# Side-chain swaps in a nanobody against a response regulator receiver protein

The target was a bacterial response regulator receiver protein, possibly a single domain of a longer chain. Its site was mostly helical, with adjoining loops and a short stretch of strand, and mixed aromatic and aliphatic side chains with charged ones.

Target sequence: MEKKSILIIDDDPLTCTVIKNHLRNSMYTSTCLRKGTTASELLFRTPDDFSLIFLDRVLPDIDSSALLKSLKTHPTLRAIPVIMITANAEKSEKINAFQNGIYDLLMKPLDKKLLLLVIKRALEDSRNLVLC

Starting nanobody (VHH): QVQLQESGGGLVQAGGSLRLSCAASGTTASFYLMGWYRQAPGKQREWVAGIFSTGTTAYADFVKGRFTISRDNAKNTVFLQMNSLKPEDTAVYYCNRRDLNTGRPNEPWGKGTQVTVSS

Folding the sequences together gives this model.
Amino acid sequence: MEKKSILIIDDDPLTCTVIKNHLRNSMYTSTCLRKGTTASELLFRTPDDFSLIFLDRVLPDIDSSALLKSLKTHPTLRAIPVIMITANAEKSEKINAFQNGIYDLLMKPLDKKLLLLVIKRALEDSRNLVLC
Amino acid sequence: QVQLQESGGGLVQAGGSLRLSCAASGTTASFYLMGWYRQAPGKQREWVAGIFSTGTTAYADFVKGRFTISRDNAKNTVFLQMNSLKPEDTAVYYCNRRDLNTGRPNEPWGKGTQVTVSS
Repeated sequence: MEKKSILIIDDDPLTCTVIKNHLRNSMYTSTCLRKGTTASELLFRTPDDFSLIFLDRVLPDIDSSALLKSLKTHPTLRAIPVIMITANAEKSEKINAFQNGIYDLLMKPLDKKLLLLVIKRALEDSRNLVLC
Repeated sequence: QVQLQESGGGLVQAGGSLRLSCAASGTTASFYLMGWYRQAPGKQREWVAGIFSTGTTAYADFVKGRFTISRDNAKNTVFLQMNSLKPEDTAVYYCNRRDLNTGRPNEPWGKGTQVTVSS
């Protein structure tokens, strides 16, 4: 049975703890990184290692939109669904997320059932795009 | 593969309402990230509304609360309820899913459904 590996990019250790707790006993594994530059380096070095990315809107070292743009220009990384995590889902954030290739937008605090549902749907859509 | 069919357009007086439907056939997975677009004569196609897999919705600024996007997962159908219609809403309306790789709507586009709002 193949486990799906999830990358979490968020500088708040509470977010990482919450997500890892929600994924406990699931078929998913996860890695947390607190800096966008570290995440970018890992993703570009090992572009096949992760099947899904959680990306916090606010990162301490780089603009998360710039990171997203760099992923979407890469031939392998662009296919990885990116789910944005935010404390506040203002109208402009929803518009930007929908139009800029964010698969979905999750509001903190992260609900377990919604988190698992979004992961399942994102991975299903990613697999269907490959099969086409 | 997903096939999409728009319907529900028509002629309506200003201030009136229409409900557009977008029926999807094929795989349900590609149905989760759907949007409505419109193209008026001589203008570029523009985004109107979108709905995420979680049901979170987003709307273009010009909508100003007049339109509502919704989804019926059991029927694989997305709707656009349009209220308080204005002559400037006259356009061909299209539904489409977003390409995961590019973040843009899939090509080719469907035929769309004509909405005409008389003054």

Residues are numbered sequentially along each chain, not by an antibody scheme. All structures and outcomes here were predicted by computation, and none came from an experiment.

In the starting model, the binder's CDR1 lay against target Y103, R121 and D125. CDR2 covered target K94, F98 and D104, while CDR3 reached target K72, P81 and F98. From the framework, binder W47 rested on target I95, F98 and Q99, and binder D61 formed a salt bridge with target K91. Each step was made on the parent sequence, meaning the best design up to that point, and was compared with it.

## Step 1: L100->D

The CDR3 swap L100->D gave a predicted loss and was dropped. The leucine had packed against target P81, Y103, S126 and L129, with its backbone hydrogen-bonded to target K72. The variant could not be placed reliably on the target. A carboxylate is costly to strip of water, so it probably suited this largely nonpolar patch poorly.

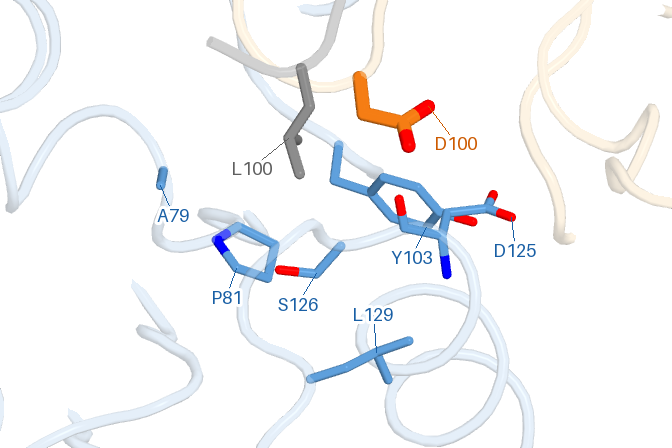
Binder L100->D, with the old side chain in gray, the new one in orange, and target residues including P81, Y103, S126 and L129 in blue. In every panel, a dashed line is a polar contact in that particular model; only those that persist from model to model count as bonds in the text.

## Step 2: T27->S + A29->V + G50->M

Together, T27->S + A29->V + G50->M produced a large predicted loss, and none was kept. In CDR1, T27 had grazed target N128 and A29 had rested on target D125. In CDR2, G50 had been just within reach of target F98. No dependable bound arrangement emerged. Methionine may have lacked room where glycine had been, but this step could not separate the three swaps.

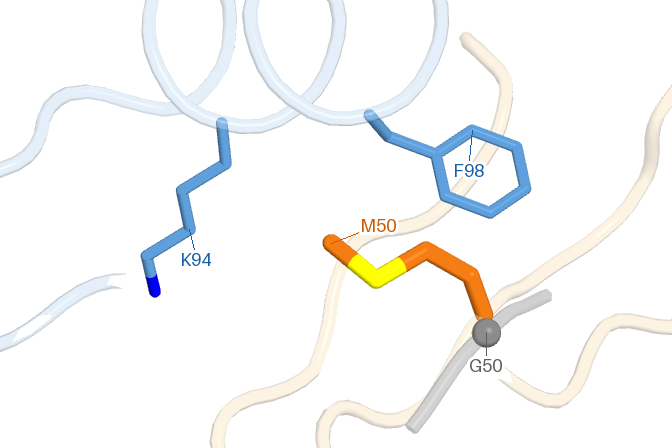
Binder G50->M beside target K94 and F98.

## Step 3: L33->F

A large predicted loss followed L33->F in CDR1, so leucine stayed. It had leaned on target Y103, whereas the phenylalanine variant had no convincing fit. Aromatic rings can pack well together, but a larger, rigid side chain may have been the wrong shape for this space.

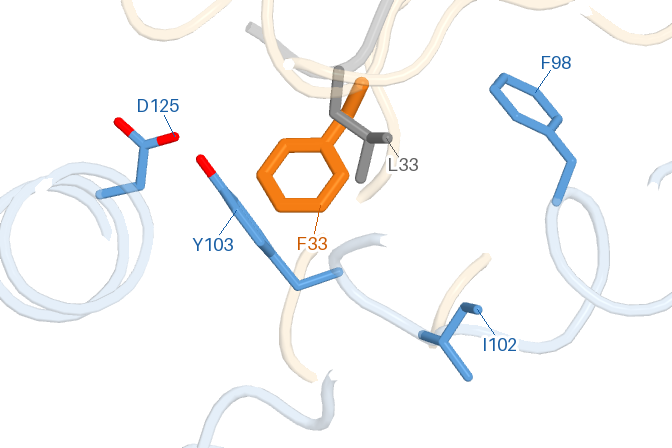
Binder L33->F among target F98, I102, Y103 and D125.

## Step 4: Y59->H

Y59->H in CDR2 left the prediction about level, and the parent sequence stood. Tyrosine and histidine both only brushed target K91 and I95, so the smaller, more polar ring had little direct contact to alter.

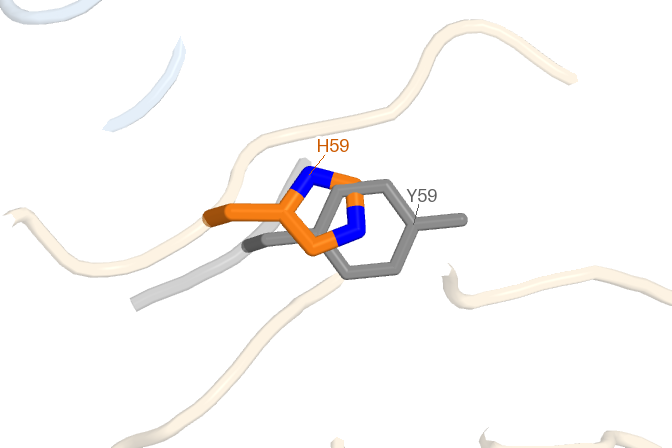
Binder Y59->H, with no target residue near enough to be drawn.

## Step 5: T56->L

The CDR2 swap T56->L was predicted to be neutral and was not adopted. Threonine had packed on target K94, and leucine extended that contact to target L105, as a longer nonpolar side chain might. Binder R97 also gained a salt bridge with target D125. The added contacts did not amount to a better design.

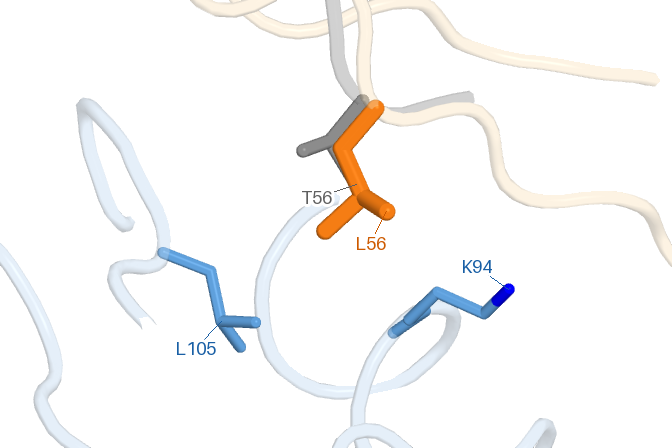
Binder T56->L next to target K94 and L105.

## Step 6: A29->L

With A29->L in CDR1 came a predicted loss, and alanine was retained. Its methyl group had sat against target D125, while the variant's position on the target was uncertain. A bulky hydrocarbon was plausibly a poor match for this polar, acidic stretch of helix.

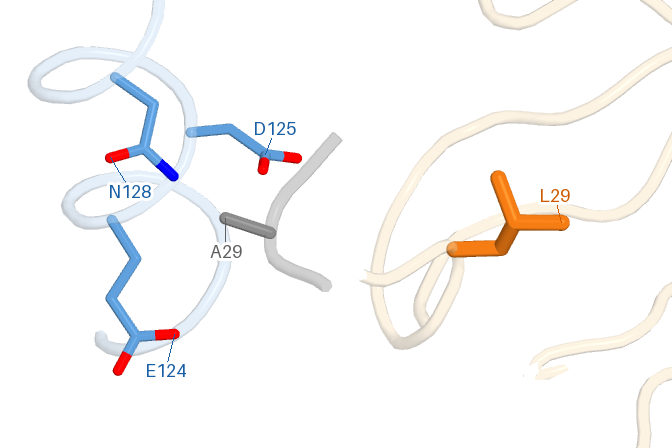
Binder A29->L, laid onto the parent's pose, near target E124, D125 and N128.

## Step 7: T54->I

T54->I in CDR2 brought a predicted gain and entered the parent sequence. Isoleucine gave up threonine's side-chain hydrogen bond to target D104, but preserved the backbone bond to that residue and the packing on target D104, L114 and V118. A fully nonpolar side chain probably suited the target's leucine and valine well enough to outweigh the missing hydroxyl.

Nearby, binder Y32 shifted from target R121 to D125, binder L33 picked up target G101 and I102, and binder F52 lost its packing on target Y103.

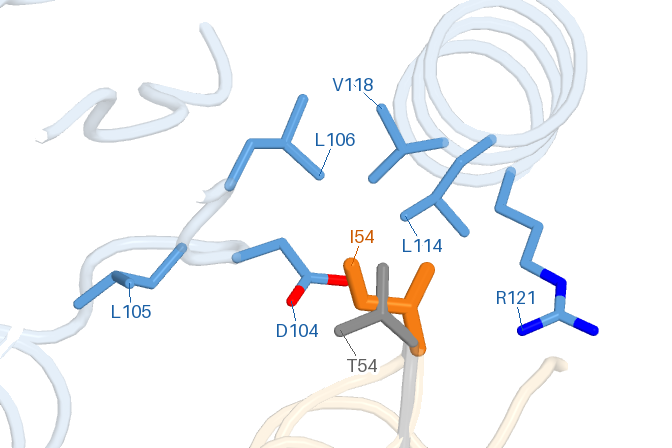
Binder T54->I with target residues including D104, L114, V118 and R121.

## Step 8: G50->H

The single swap G50->H caused a large predicted loss and was discarded. Glycine had lightly touched target F98, and with histidine the model found no trustworthy placement. The absence of a side chain here probably left room for the target's ring, a reading also consistent with the methionine variant in step 2.

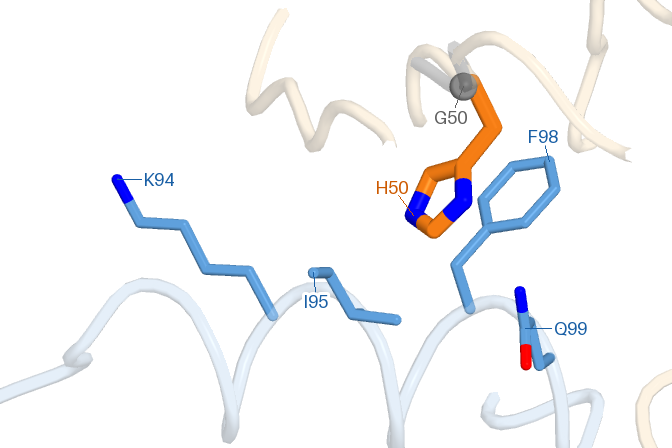
Binder G50->H, overlaid on the parent's pose, with target K94, I95, F98 and Q99.

## Step 9: A29->V + I51->V + L100->I

A29->V + I51->V + L100->I resulted in a large predicted loss, leaving the parent sequence unchanged. Binder A29 had skimmed target D125 and N128, and binder I51 had marginal contact with target F98. Binder L100 still had its starting contacts, including those with target P81 and Y103. The modelled complex was too uncertain to interpret. Each swap was chemically modest, and none could be singled out, although A29->V had also appeared in step 2.

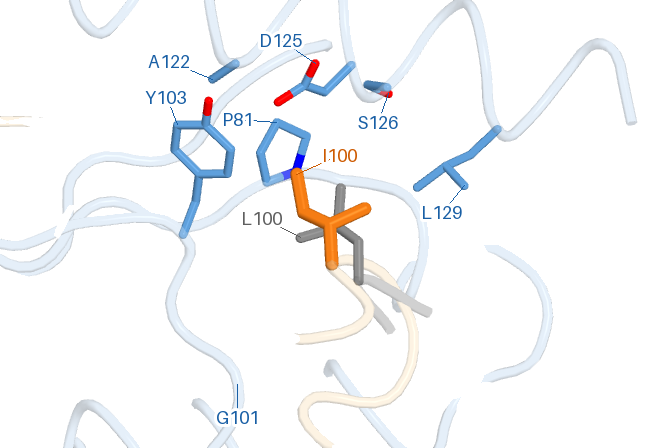
Binder L100->I amid target residues including P81, Y103, S126 and L129.

## Step 10: I54->K

For I54->K, the outcome was a large predicted loss, and isoleucine remained. It had packed on target D104, L114 and V118, but the lysine variant settled into no clear binding mode. Although lysine could in principle pair with target D104, its charge would probably have lain close to the nonpolar patch and to target R121.

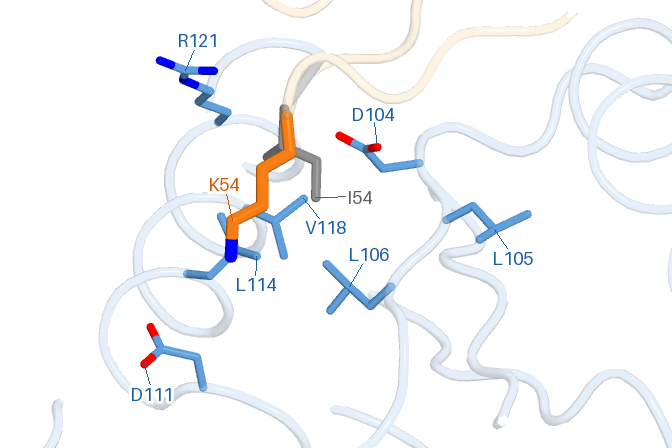
Binder I54->K, superimposed on the parent's pose, near target D104, D111, L114, V118 and R121.

## Step 11: M34->R

M34->R in CDR1 led to a predicted loss and was set aside. Both side chains made only glancing contact with target F98, and the differences lay elsewhere. Binder S30 lost its hydrogen bond to target D125, and binder Y32 came off target Y103 and D125, though binder F52 regained target Y103. This methionine usually points into a nanobody's core, so a charge there may have disturbed the loop.

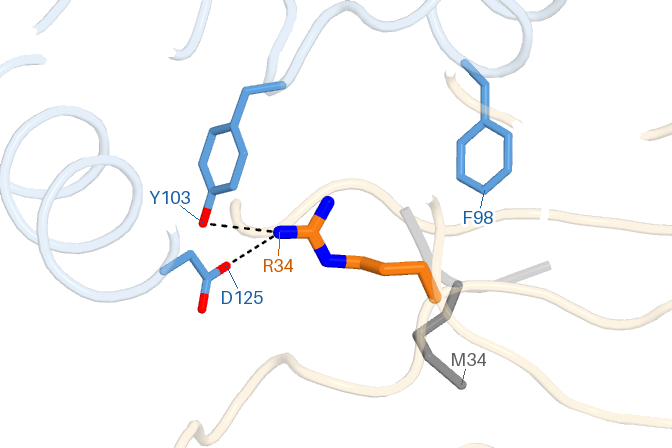
Binder M34->R with target F98, Y103 and D125.

## Step 12: R98->I

The prediction hardly moved with R98->I in CDR3, so arginine stayed. It had packed on target F98 and Q99 and hydrogen-bonded to their backbones, while isoleucine kept only the packing on target F98. Binder Y32 moved from target Y103 and D125 to R121, binder L33 traded target G101 for Y103, and binder F52 also reached that tyrosine. Either arginine's hydrogen bonds contributed little, or the repacking made up for them.

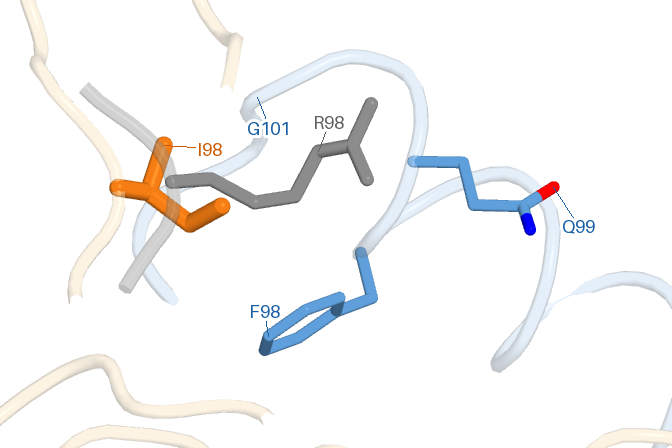
Binder R98->I beside target F98, Q99 and G101.

## Step 13: S30->D

S30->D in CDR1 registered a predicted loss and went no further. Serine had hydrogen-bonded to target Y103 and D125 and packed on target R121. Aspartate lost these contacts and put a negative charge near target D125, likely replacing a useful hydrogen-bond donor with repulsion. Binder Y32, L33 and F52 rearranged as in the neutral step 12, which pointed to the aspartate itself as the cause.

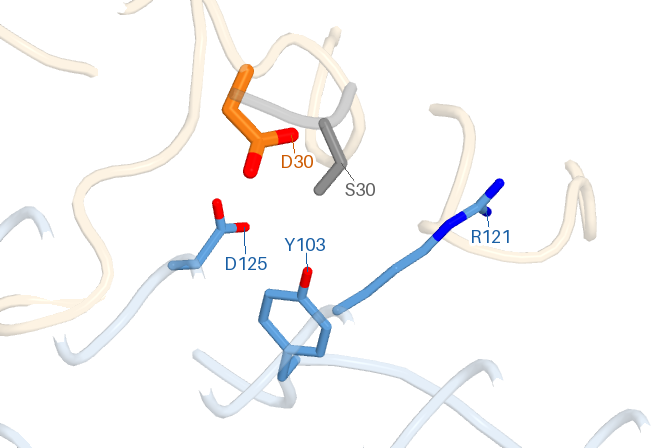
Binder S30->D facing target Y103, R121 and D125.

## Step 14: L33->I

A predicted gain came from L33->I, which was carried forward. Leucine had packed on target F98, G101 and I102, whereas isoleucine lay against both target F98 and Y103. Binder Y32 left target Y103 and D125 to pack on target R121 and hydrogen-bond to target E124. Binder F52 recovered target Y103, and binder R98 lost its bond to the backbone of target Q99.

Isoleucine matches leucine in size but branches closer to the backbone. Alongside the phenylalanine result, this suggested that shape mattered more here than added bulk.

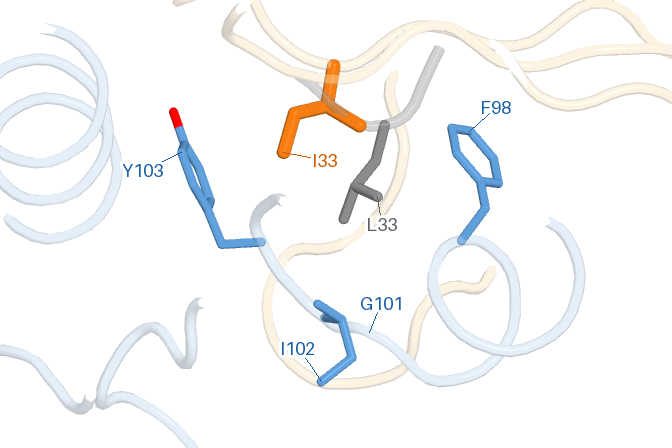
Binder L33->I against target F98, G101, I102 and Y103.

## Step 15: Y59->H

Made on the updated parent sequence, Y59->H yielded a predicted gain and was kept. Both rings again sat at the fringe of target K91 and I95, so the contacts did not explain the result. The same swap had been neutral before T54->I and L33->I were present, suggesting that its effect depended on the surrounding sequence.

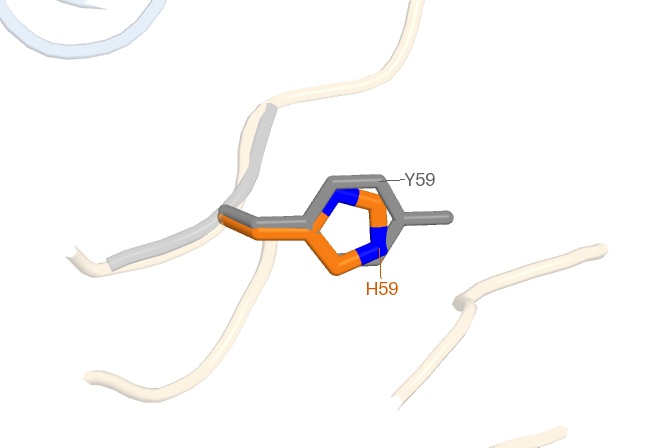
Binder Y59->H, with no target residue within drawing distance.

## Step 16: G50->F

G50->F incurred a large predicted loss, and glycine held its place. Its faint contact with target F98 gave way to a complex that could not be modelled with confidence. As with histidine and possibly methionine, the likeliest cause was crowding of the target's ring.

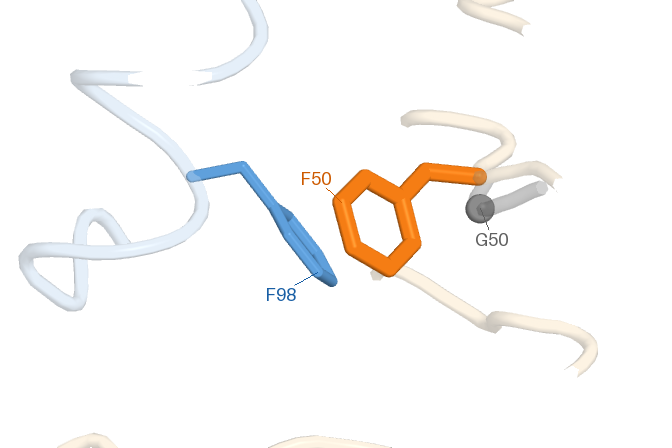
Binder G50->F next to target F98.

## Step 17: L100->A + T102->S + N106->G

The CDR3 combination L100->A + T102->S + N106->G delivered a predicted gain, and all three joined the parent sequence. Leucine had packed on target Y103, S126 and L129, while alanine touched target Y103 and D125. Binder residue 102 still only grazed target Q99, N100 and G101, and binder residue 106 had no lasting target contact in either form.

The unchanged binder N101 gained hydrogen bonds from its backbone to target K72 and to the backbone of target A79. Smaller side chains may have let the loop settle differently, but no individual swap could be credited.

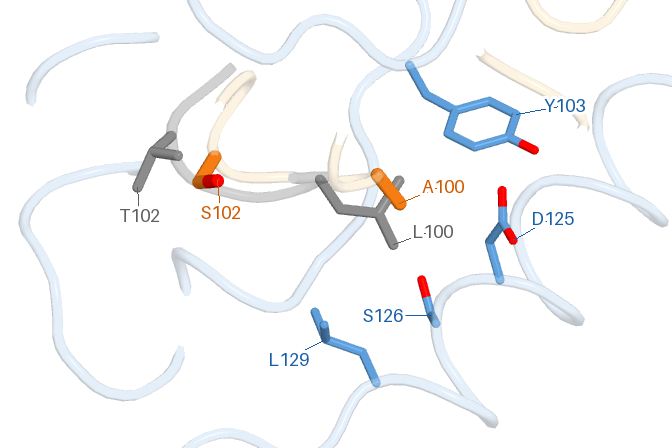
Binder L100->A + T102->S with target Y103, D125, S126 and L129.

## Step 18: N101->S

N101->S in CDR3 made no appreciable predicted difference and was not taken up. Serine preserved the backbone bond to target K72 and the packing on target A79, and it hydrogen-bonded to the backbone of target R78 instead of A79. Binder D61 lost its salt bridge with target K91. Either small polar side chain appeared able to serve here.

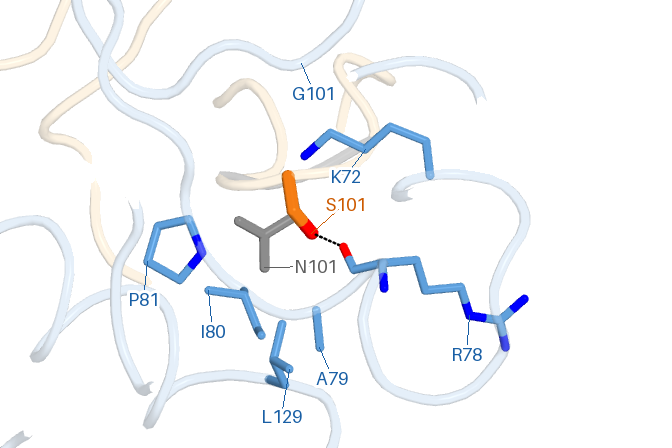
Binder N101->S near target residues including K72, R78, A79 and P81.

## The resulting design

The best design came from step 17 and carried L33->I + T54->I + Y59->H + L100->A + T102->S + N106->G. It showed a large predicted gain over the start, with a confidently modelled interface.

Final sequence: QVQLQESGGGLVQAGGSLRLSCAASGTTASFYIMGWYRQAPGKQREWVAGIFSIGTTAHADFVKGRFTISRDNAKNTVFLQMNSLKPEDTAVYYCNRRDANSGRPGEPWGKGTQVTVSS

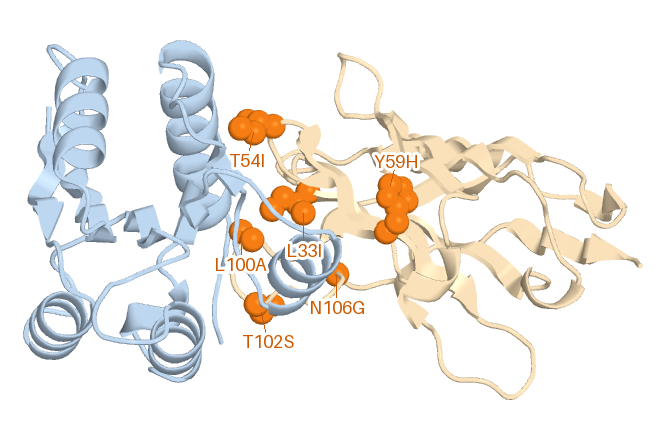
The whole final complex, with the target in pale blue, the binder in pale orange and the side chains that differ from the start as orange spheres.

## What the predictions favored

The predictions favored nonpolar packing around target F98 and Y103, supplied by aromatic W47 and F52 and a compact, branched isoleucine at binder position 33. Isoleucine was also preferred at binder position 54, against target L114, L117 and V118, while the backbones of binder S53 and I54 hydrogen-bonded to target D104.

Around that center, the favored design offered neutral hydrogen-bond donors to the target's acidic helix, pairing binder S30 with target D125 and binder Y32 with target E124. In CDR3, smaller residues at 100, 102 and 106 were favored as a set, with asparagine or serine at 101 reaching target K72 and A79. Binder positions 56 and 98 tolerated aliphatic replacements, and histidine at 59 helped only in the later background.

The changes to avoid, by these predictions, were bulk in place of binder G50, leucine at 29 and phenylalanine at 33. New charges were also disfavored where they were tried on the binder: aspartate at 30 or 100, arginine at 34 and lysine at 54.